# Mutating a nanobody against the molybdopterin synthase sulfur carrier subunit

The target was the bacterial molybdopterin synthase sulfur carrier subunit: MKIELLLFASLKEKVGKSQVVVETNEHCTVQSLLDALFIQHPATNPFAKSIVVSVNREFADRGQVIQANDEVAIFPPVSGG

The starting nanobody, numbered sequentially along its chain, was: QVQLVESGGGLVRPGGSLRLSCAASGSIYIPDIMGWYRQAPGKQRELVARIFDDGVPRYADSVKGRFTISRDNAKNAVYLQMNSLKPEDTAVYYCNALLFLGILLDYWGQGTQVTVSS

This is the structural model for those sequences.
């Protein structure tokens, strides 16, 4: 399954793209998606412990299950402005 | 404080065209994403098109090739050119702007009716 992640702020700047595609298993959680992201897009690694994720415009915990049509976005830590 | 003002909806015959416009007033920040969603009676609101601040667009499959999204960052405005309109495009179209300023700010317009009918 391929998931398009929307990148914001310093994540977008460091990766140099507004979006990336991550390949993952059909039974994907936010955490397993992030694990795959860090492997497939290593430029995201400096943010690994502090990435904030939204699913369908709502911030999500790492155990949340992701559906194929979900809009998934990732953000840097909120304290950096 | 940010207000989205939509215009350009209306009634049109199948095969016709409409151009939707939306401007974000009250903000000095350029939205990260602007876009259009639509909701037909009895259906869930769905993405029609969105466009990033760098101009990269994305379209729903059902409108690809018929609709064109564009934006003017100087005016904080987004436009949707809708060509080859079909009855199934009938819906309320909502302007959306998404900003990340340490928190996620998600703004919606009031909606504009688009009706495609013979």
């Amino acid at each position: 399954m391929k998931i398009e992640l929307l990148l914001f702020a310093s994540l977008k700047e460091k990766v140099g793209k507004s979006q990336v595609v991550v390949e993952t298993n059909e039974h994907c959680t936010v955490q397993s998606l992030l694990d795959a992201l860090f492997i497939q897009h290593p430029a995201t690694n400096p943010f690994a412990k502090s990435i904030v994720v939204s699913v369908n415009r709502e911030f999500a915990d790492r155990g949340q299950v992701i559906q194929a049509n979900d809009e998934v976005a990732i953000f840097p830590p909120v304290s950096g402005g | 404080q940010v207000q989205l003002v939509e215009s350009g909806g209306g009634l049109v015959r199948p095969g016709g065209s409409l151009r939707l416009s939306c401007a974000a007033s009250g903000s000095i920040y350029i939205p990260d994403i602007m876009g259009w969603y639509r909701q037909a009676p009895g259906k869930q609101r769905e993405l029609v098109a969105r466009i990033f601040d760098d101009g990269v667009p994305r379209y729903a499959d059902s409108v690809k090739g018929r609709f064109t999204i564009s934006r003017d960052n100087a005016k904080n405005a987004v436009y949707l050119q809708m060509n080859s309109l079909k009855p199934e495009d009938t819906a309320v179209y909502y302007c959306n702007a998404l900003l990340f300023l340490g928190i996620l700010l998600d703004y919606w317009g009031q909606g504009t009716q688009v009706t495609v009918s013979s």

All structures and outcomes here were computed, and none was measured experimentally.

## Step 1: Position 54

Phenylalanine in place of the binder's Asp54 seemed to diminish predicted affinity. The CDR2 aspartate had hydrogen-bonded to the target's Ser18, and the variant could not be placed reliably. A phenyl ring cannot replace that bond, which may explain the loss.

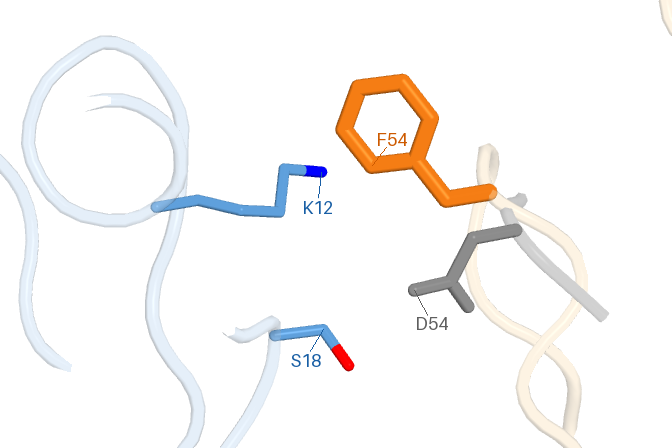
Phenylalanine in place of Asp54 near Lys12 and Ser18, with the old side chain gray, the new one orange and target residues blue. Each close-up shows one of several predicted models, with close polar atoms joined by dashes; some don't hold up in repeat predictions, and the text doesn't count them.

## Step 2: Positions 54, 98 and 106

Introducing serine in place of Asp54, lysine in place of Leu98 and serine in place of Asp106 lowered predicted affinity. In CDR3, Leu98 had rested against the target's Phe8 and Arg57, and Asp106 had formed a salt bridge with that arginine. No dependable pose emerged. Adding positive charge and removing negative charge beside Arg57 was plausibly unfavorable, though the Ser18 bond was also at stake.

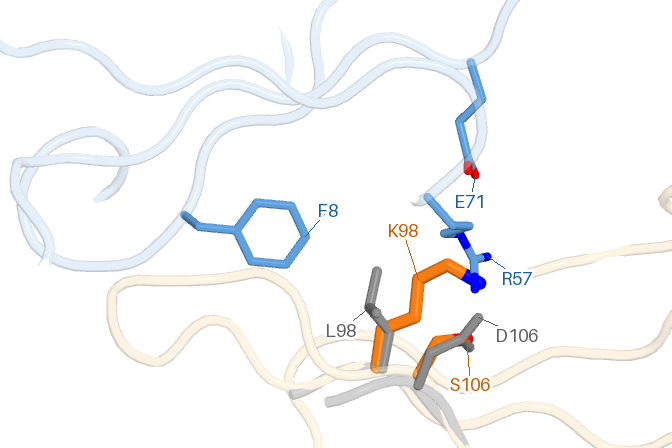
Lysine at 98 and serine at 106, laid onto the earlier pose near the target's Phe8, Arg57 and Glu71.

## Step 3: Positions 32, 33 and 100

Threonine in place of Asp32, valine in place of Ile33 and glutamate in place of Phe100 made the modelled binder less sticky. All three original residues had touched the target's Phe8. Asp32 had also paired with its Lys12, and Phe100 had covered its Ala9, Phe75 and Pro76. The variant's position was uncertain, and a charge on that greasy patch was one possible cause.

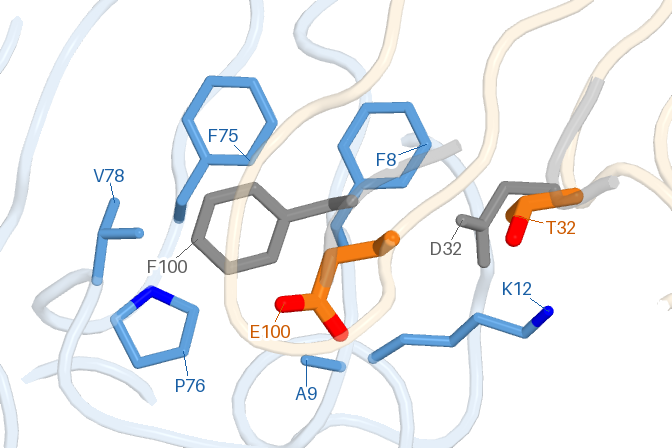
Glutamate at 100 and threonine at 32 near the target's Phe8, Lys12 and Phe75.

## Step 4: Position 56

According to the model, isoleucine in place of Val56 left binding about the same. This CDR2 valine had made no lasting contact, and the longer isoleucine only grazed the target's Ser18. The starting sequence remained the working design.

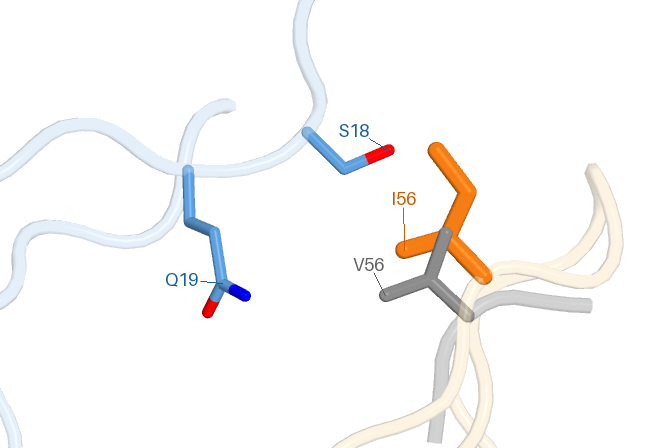
Isoleucine in place of Val56 near the target's Ser18 and Gln19.

## Step 5: Position 58

The variant with lysine in place of Arg58 was predicted to bind about as well as the working design. Lysine kept this CDR2 position's salt bridge to the target's Glu4, suggesting that charge mattered most. Packing against Glu4 disappeared, as did the binder's Phe100 contacts with the target's Phe8 and Pro76. The mutation was not kept.

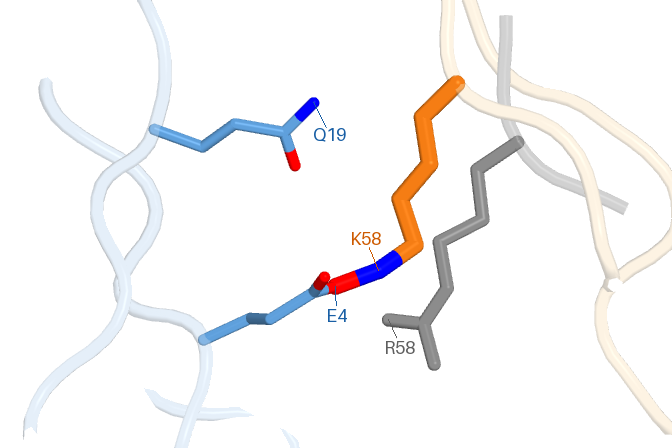
Lysine in place of Arg58 near the target's Glu4 and Gln19.

## Step 6: Positions 52, 98 and 102

Glutamine in place of Phe52, valine in place of Leu98 and serine in place of Gly102 seemed to leave predicted affinity intact. In CDR2, Phe52 had lain against the target's Leu6, Ser18 and Gln19. Glutamine kept only Ser18, adding a hydrogen bond to its backbone. Val98 reached the target's Arg57 but no longer Phe8, and Ser102 hardly met the target.

Elsewhere, the binder's Asp32 and Arg50 lost salt bridges to Lys12 and Glu4, respectively. The new bond may have offset some losses, but none of these mutations was kept.

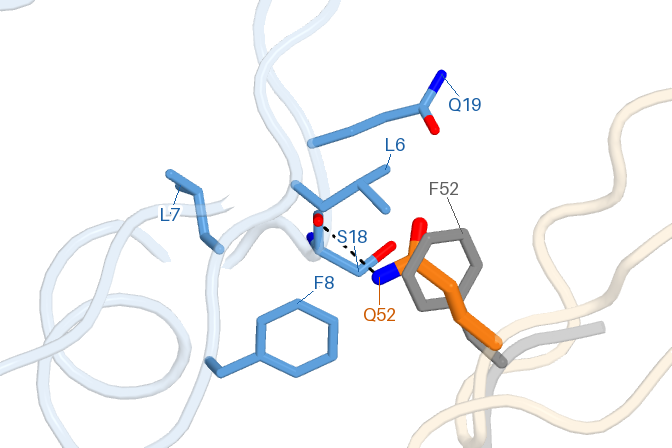
Glutamine in place of Phe52 near the target's Leu6, Ser18 and Gln19.

## Step 7: Position 52

Introducing leucine in place of Phe52 raised predicted affinity. Leucine retained the contacts with the target's Leu6, Ser18 and Gln19 and also reached Phe8, so a smaller, flexible hydrophobic group may have fitted better than the ring.

Other contacts shifted too. The binder's Arg50 traded the target's Leu6 and Glu71 for a hydrogen bond to Gln19, and Asp32 lost its salt bridge, while Val56 and Phe100 gained packing. Leu52 joined the working design.

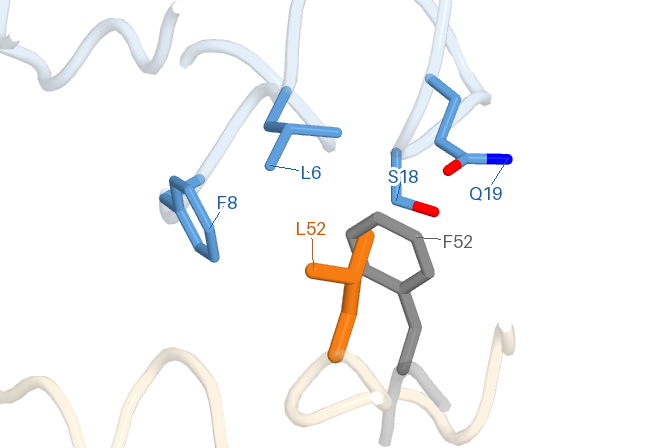
Leucine in place of Phe52 among the target's Leu6, Phe8, Ser18 and Gln19.

## Step 8: Position 33

Valine in place of Ile33 made the modelled binder stickier. The CDR1 isoleucine had pressed against the target's Phe8, whereas valine only brushed Leu6, Phe8 and Arg57.

The benefit was probably indirect, with less bulk letting the loops settle differently. The binder's Asp32 regained its salt bridge to Lys12, and Asp53 and Asp54 gained hydrogen bonds to the target's Ser18, although Leu52 lost touch with Phe8. Val33 was carried forward.

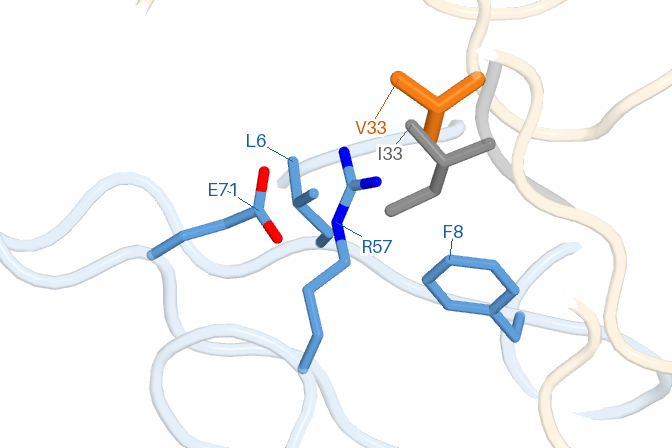
Valine in place of Ile33 near the target's Leu6, Phe8 and Arg57.

## Step 9: Position 58

In the model, lysine in place of Arg58 left binding of the updated design essentially unaffected. Either residue formed the salt bridge with the target's Glu4, again pointing to charge over shape. Arg58 stayed.

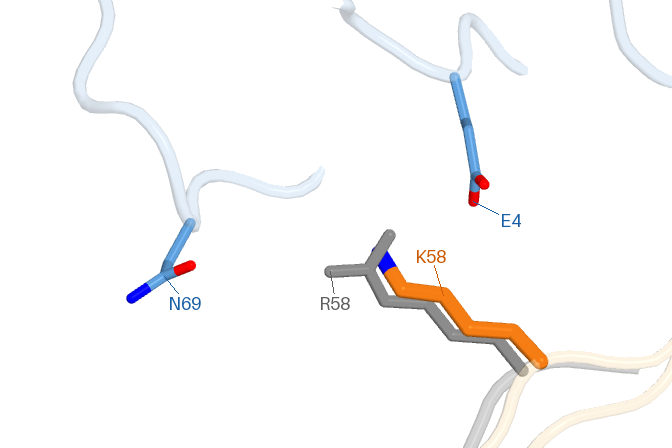
Lysine in place of Arg58 near the target's Glu4 and Asn69.

## Step 10: Position 102

The variant with tyrosine in place of Gly102 was a worse predicted binder than the working design. This CDR3 glycine had skimmed the target's Val78 and Ser79, and tyrosine skimmed only Val78. Such faint contacts did not explain the drop.

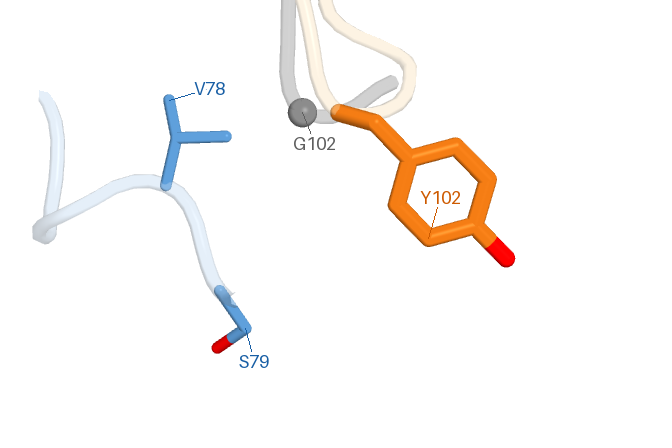
Tyrosine in place of Gly102 near the target's Val78 and Ser79.

## Step 11: Position 50

Tyrosine in place of Arg50 seemed to diminish predicted affinity sharply. The CDR2 arginine had formed a salt bridge with the target's Glu4 and a hydrogen bond with Gln19. With tyrosine, the model found no convincing arrangement, suggesting that this acidic area needed a long, positive side chain.

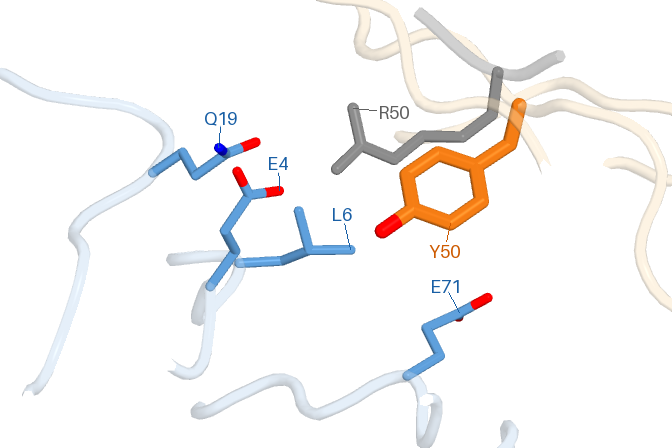
Tyrosine in place of Arg50 near the target's Glu4, Gln19 and Glu71.

## Step 12: Positions 32, 54 and 98

Introducing serine in place of Asp32, valine in place of Asp54 and serine in place of Leu98 greatly lowered predicted affinity. The original residues had supplied the salt bridge to the target's Lys12, hydrogen bonds to Ser18 and packing around Phe8 and Arg57. The replacements were poorly equipped for those jobs and no reliable pose remained, but their separate effects were unknown.

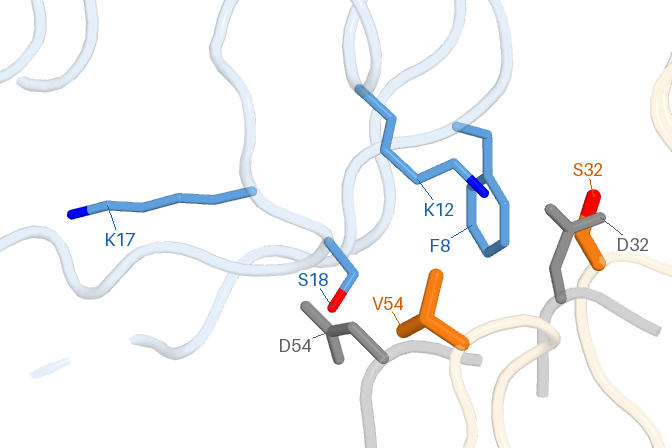
Serine at 32 and valine at 54 near the target's Phe8, Lys12 and Ser18.

## Step 13: Positions 33, 96 and 100

Leucine in place of Val33, glutamine in place of Asn96 and tryptophan in place of Phe100 made the modelled binder far less sticky. Val33 had made only light contact, CDR3's Asn96 had hydrogen-bonded to the target's Arg57, and Phe100 had filled the patch around Phe8 and Phe75. Every replacement was larger, so crowding may be why the variant could not be positioned with confidence.

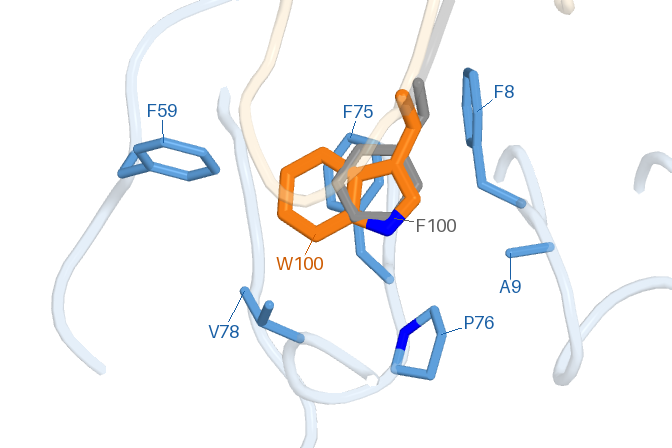
Tryptophan in place of Phe100 near the target's Phe8, Phe75, Pro76 and Val78.

## Step 14: Position 98

According to the model, aspartate in place of Leu98 decreased binding steeply, and no clear pose survived. An acid beside the target's Arg57 might look attractive, but leucine had packed against both that residue and Phe8. The position apparently needed nonpolar contact more than an opposite charge.

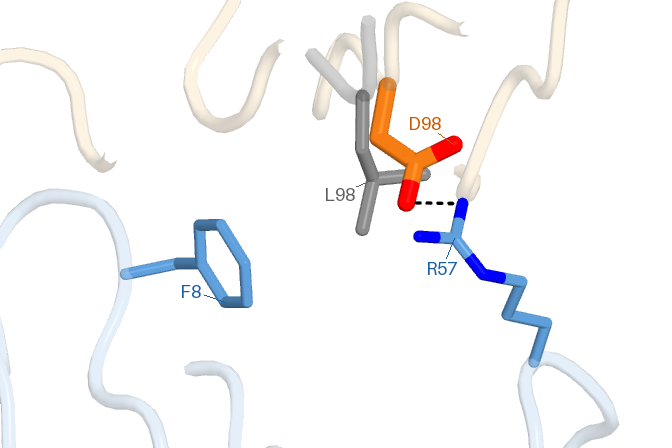
Aspartate in place of Leu98 near the target's Phe8 and Arg57.

## Step 15: Position 104

The variant with aspartate in place of Leu104 was a far worse predicted binder than the working design. This CDR3 leucine had nestled against the target's Arg57, Phe59 and Phe75, and the variant's placement was unresolved. Burying a carboxylate beside aromatic rings probably cost more than the arginine could repay.

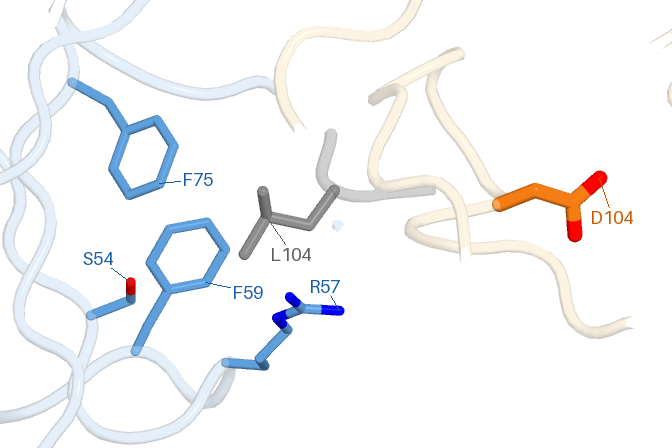
Aspartate in place of Leu104, laid onto the earlier pose near the target's Arg57, Phe59 and Phe75.

## Step 16: Positions 50, 52 and 98

Serine in place of Arg50, isoleucine in place of Leu52 and isoleucine in place of Leu98 seemed to diminish predicted affinity severely, leaving no trustworthy pose. Losing the salt bridge to the target's Glu4 could have been enough, given step 11. Isoleucine's branch near the backbone might also have disturbed the leucines' packing on the target's Leu6 and Phe8.

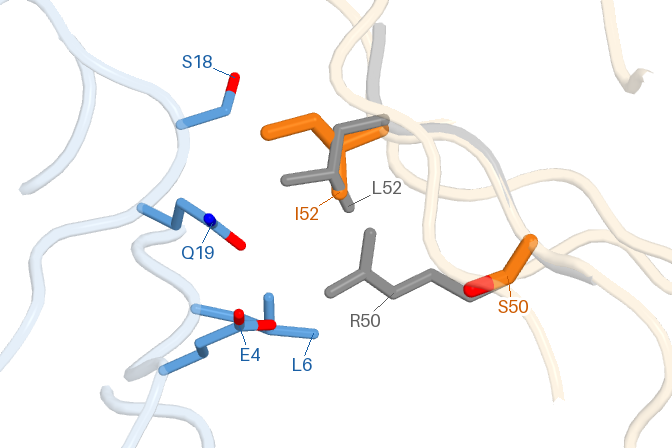
Isoleucine at 52 and serine at 50, laid onto the earlier pose near the target's Glu4, Leu6 and Gln19.

## Step 17: Positions 56, 57 and 103

Introducing isoleucine in place of Val56, threonine in place of Pro57 and valine in place of Ile103 raised predicted affinity. Ile56 packed against the target's Gln19, which valine had been only grazing. The binder's Thr57 and Val103 made no lasting contact, while Arg50 gave up Gln19 and recovered the target's Leu6 and its salt bridge to Glu71.

Ile56 alone had been neutral on the starting sequence, so no single mutation could be credited. All three entered the working design.

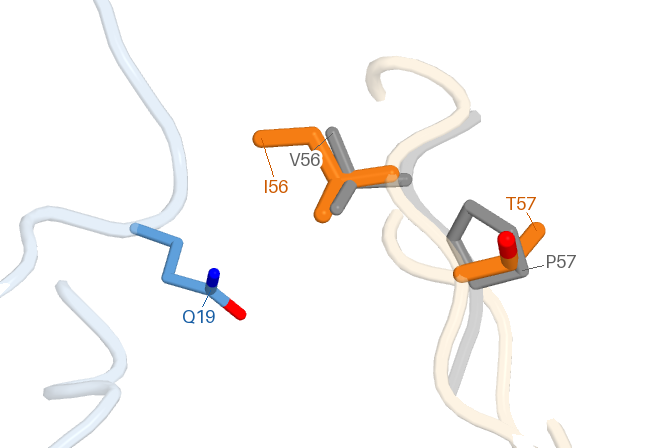
Isoleucine at 56 and threonine at 57 near the target's Gln19.

## Step 18: Position 98

Tyrosine in place of Leu98 made the modelled binder less sticky. The ring still lay against the target's Phe8 and Arg57, but the binder's Leu104 lost its contact with that arginine. The extra bulk may have displaced this neighbor.

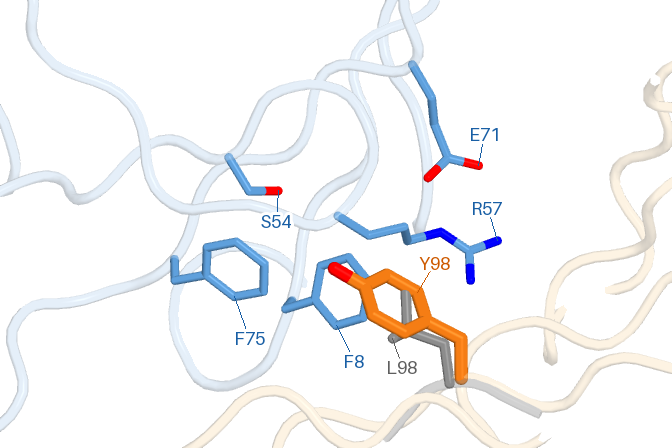
Tyrosine in place of Leu98 near the target's Phe8, Arg57 and Phe75.

## Step 19: Positions 32, 58 and 96

In the model, tyrosine in place of Asp32, histidine in place of Arg58 and aspartate in place of Asn96 decreased binding greatly. The original residues had formed salt bridges to the target's Lys12 and Glu4 and a hydrogen bond to its Arg57. No secure pose emerged, perhaps because neither tyrosine nor a mostly neutral histidine could sustain those charge pairs.

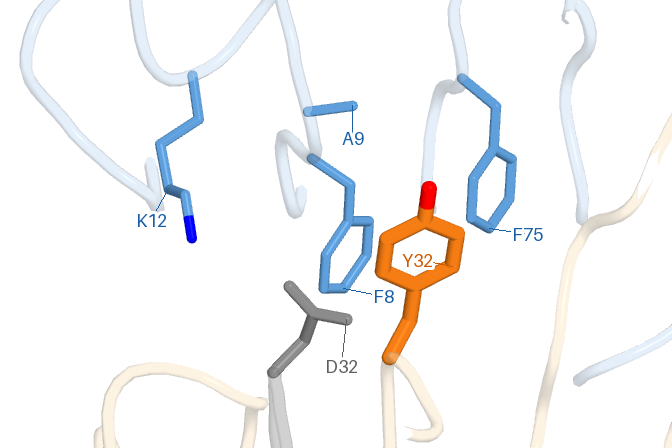
Tyrosine in place of Asp32 near the target's Phe8, Ala9 and Lys12.

## The final design and what the target wants

The best design came from step 17 and carried Val33, Leu52, Ile56, Thr57 and Val103: QVQLVESGGGLVRPGGSLRLSCAASGSIYIPDVMGWYRQAPGKQRELVARILDDGITRYADSVKGRFTISRDNAKNAVYLQMNSLKPEDTAVYYCNALLFLGVLLDYWGQGTQVTVSS

It was predicted to bind far better than the starting nanobody, with moderate confidence in the modelled interface.

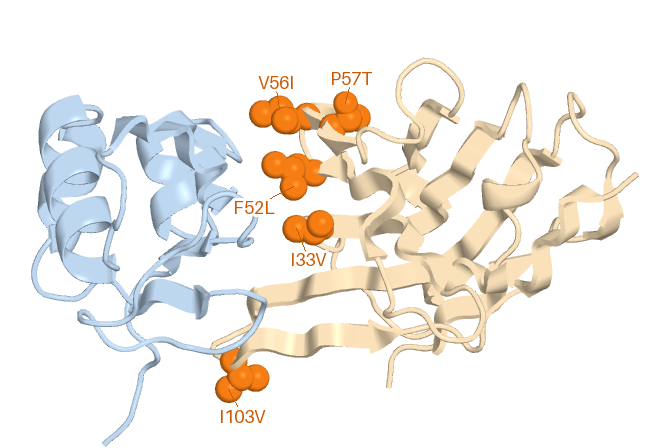
The final complex, with the target pale blue, the binder pale orange and side chains that differ from the start as orange spheres.

The predictions favored a hydrophobic center of modest bulk. The binder's Leu98, Phe100 and Leu104 covered the surface around the target's Phe8, Phe59 and Phe75, and Leu52 lay against its Leu6, Ser18 and Gln19. Valine was preferred to isoleucine at binder position 33.

Around that center, they favored matched polar partners. The binder's Arg50 paired with the target's Glu4 and Glu71, and either arginine or lysine at 58 served Glu4. The binder's Asp32 and Asp53 paired with the target's Lys12, and Asp54 bonded to Ser18. The target's Arg57 was held by the binder's framework Tyr37 together with Asn96 and Asp106.

The predictions argued against aspartate at binder positions 98 and 104, even with the target's arginine nearby, and against aromatic replacements at 50, 54, 98 and 102.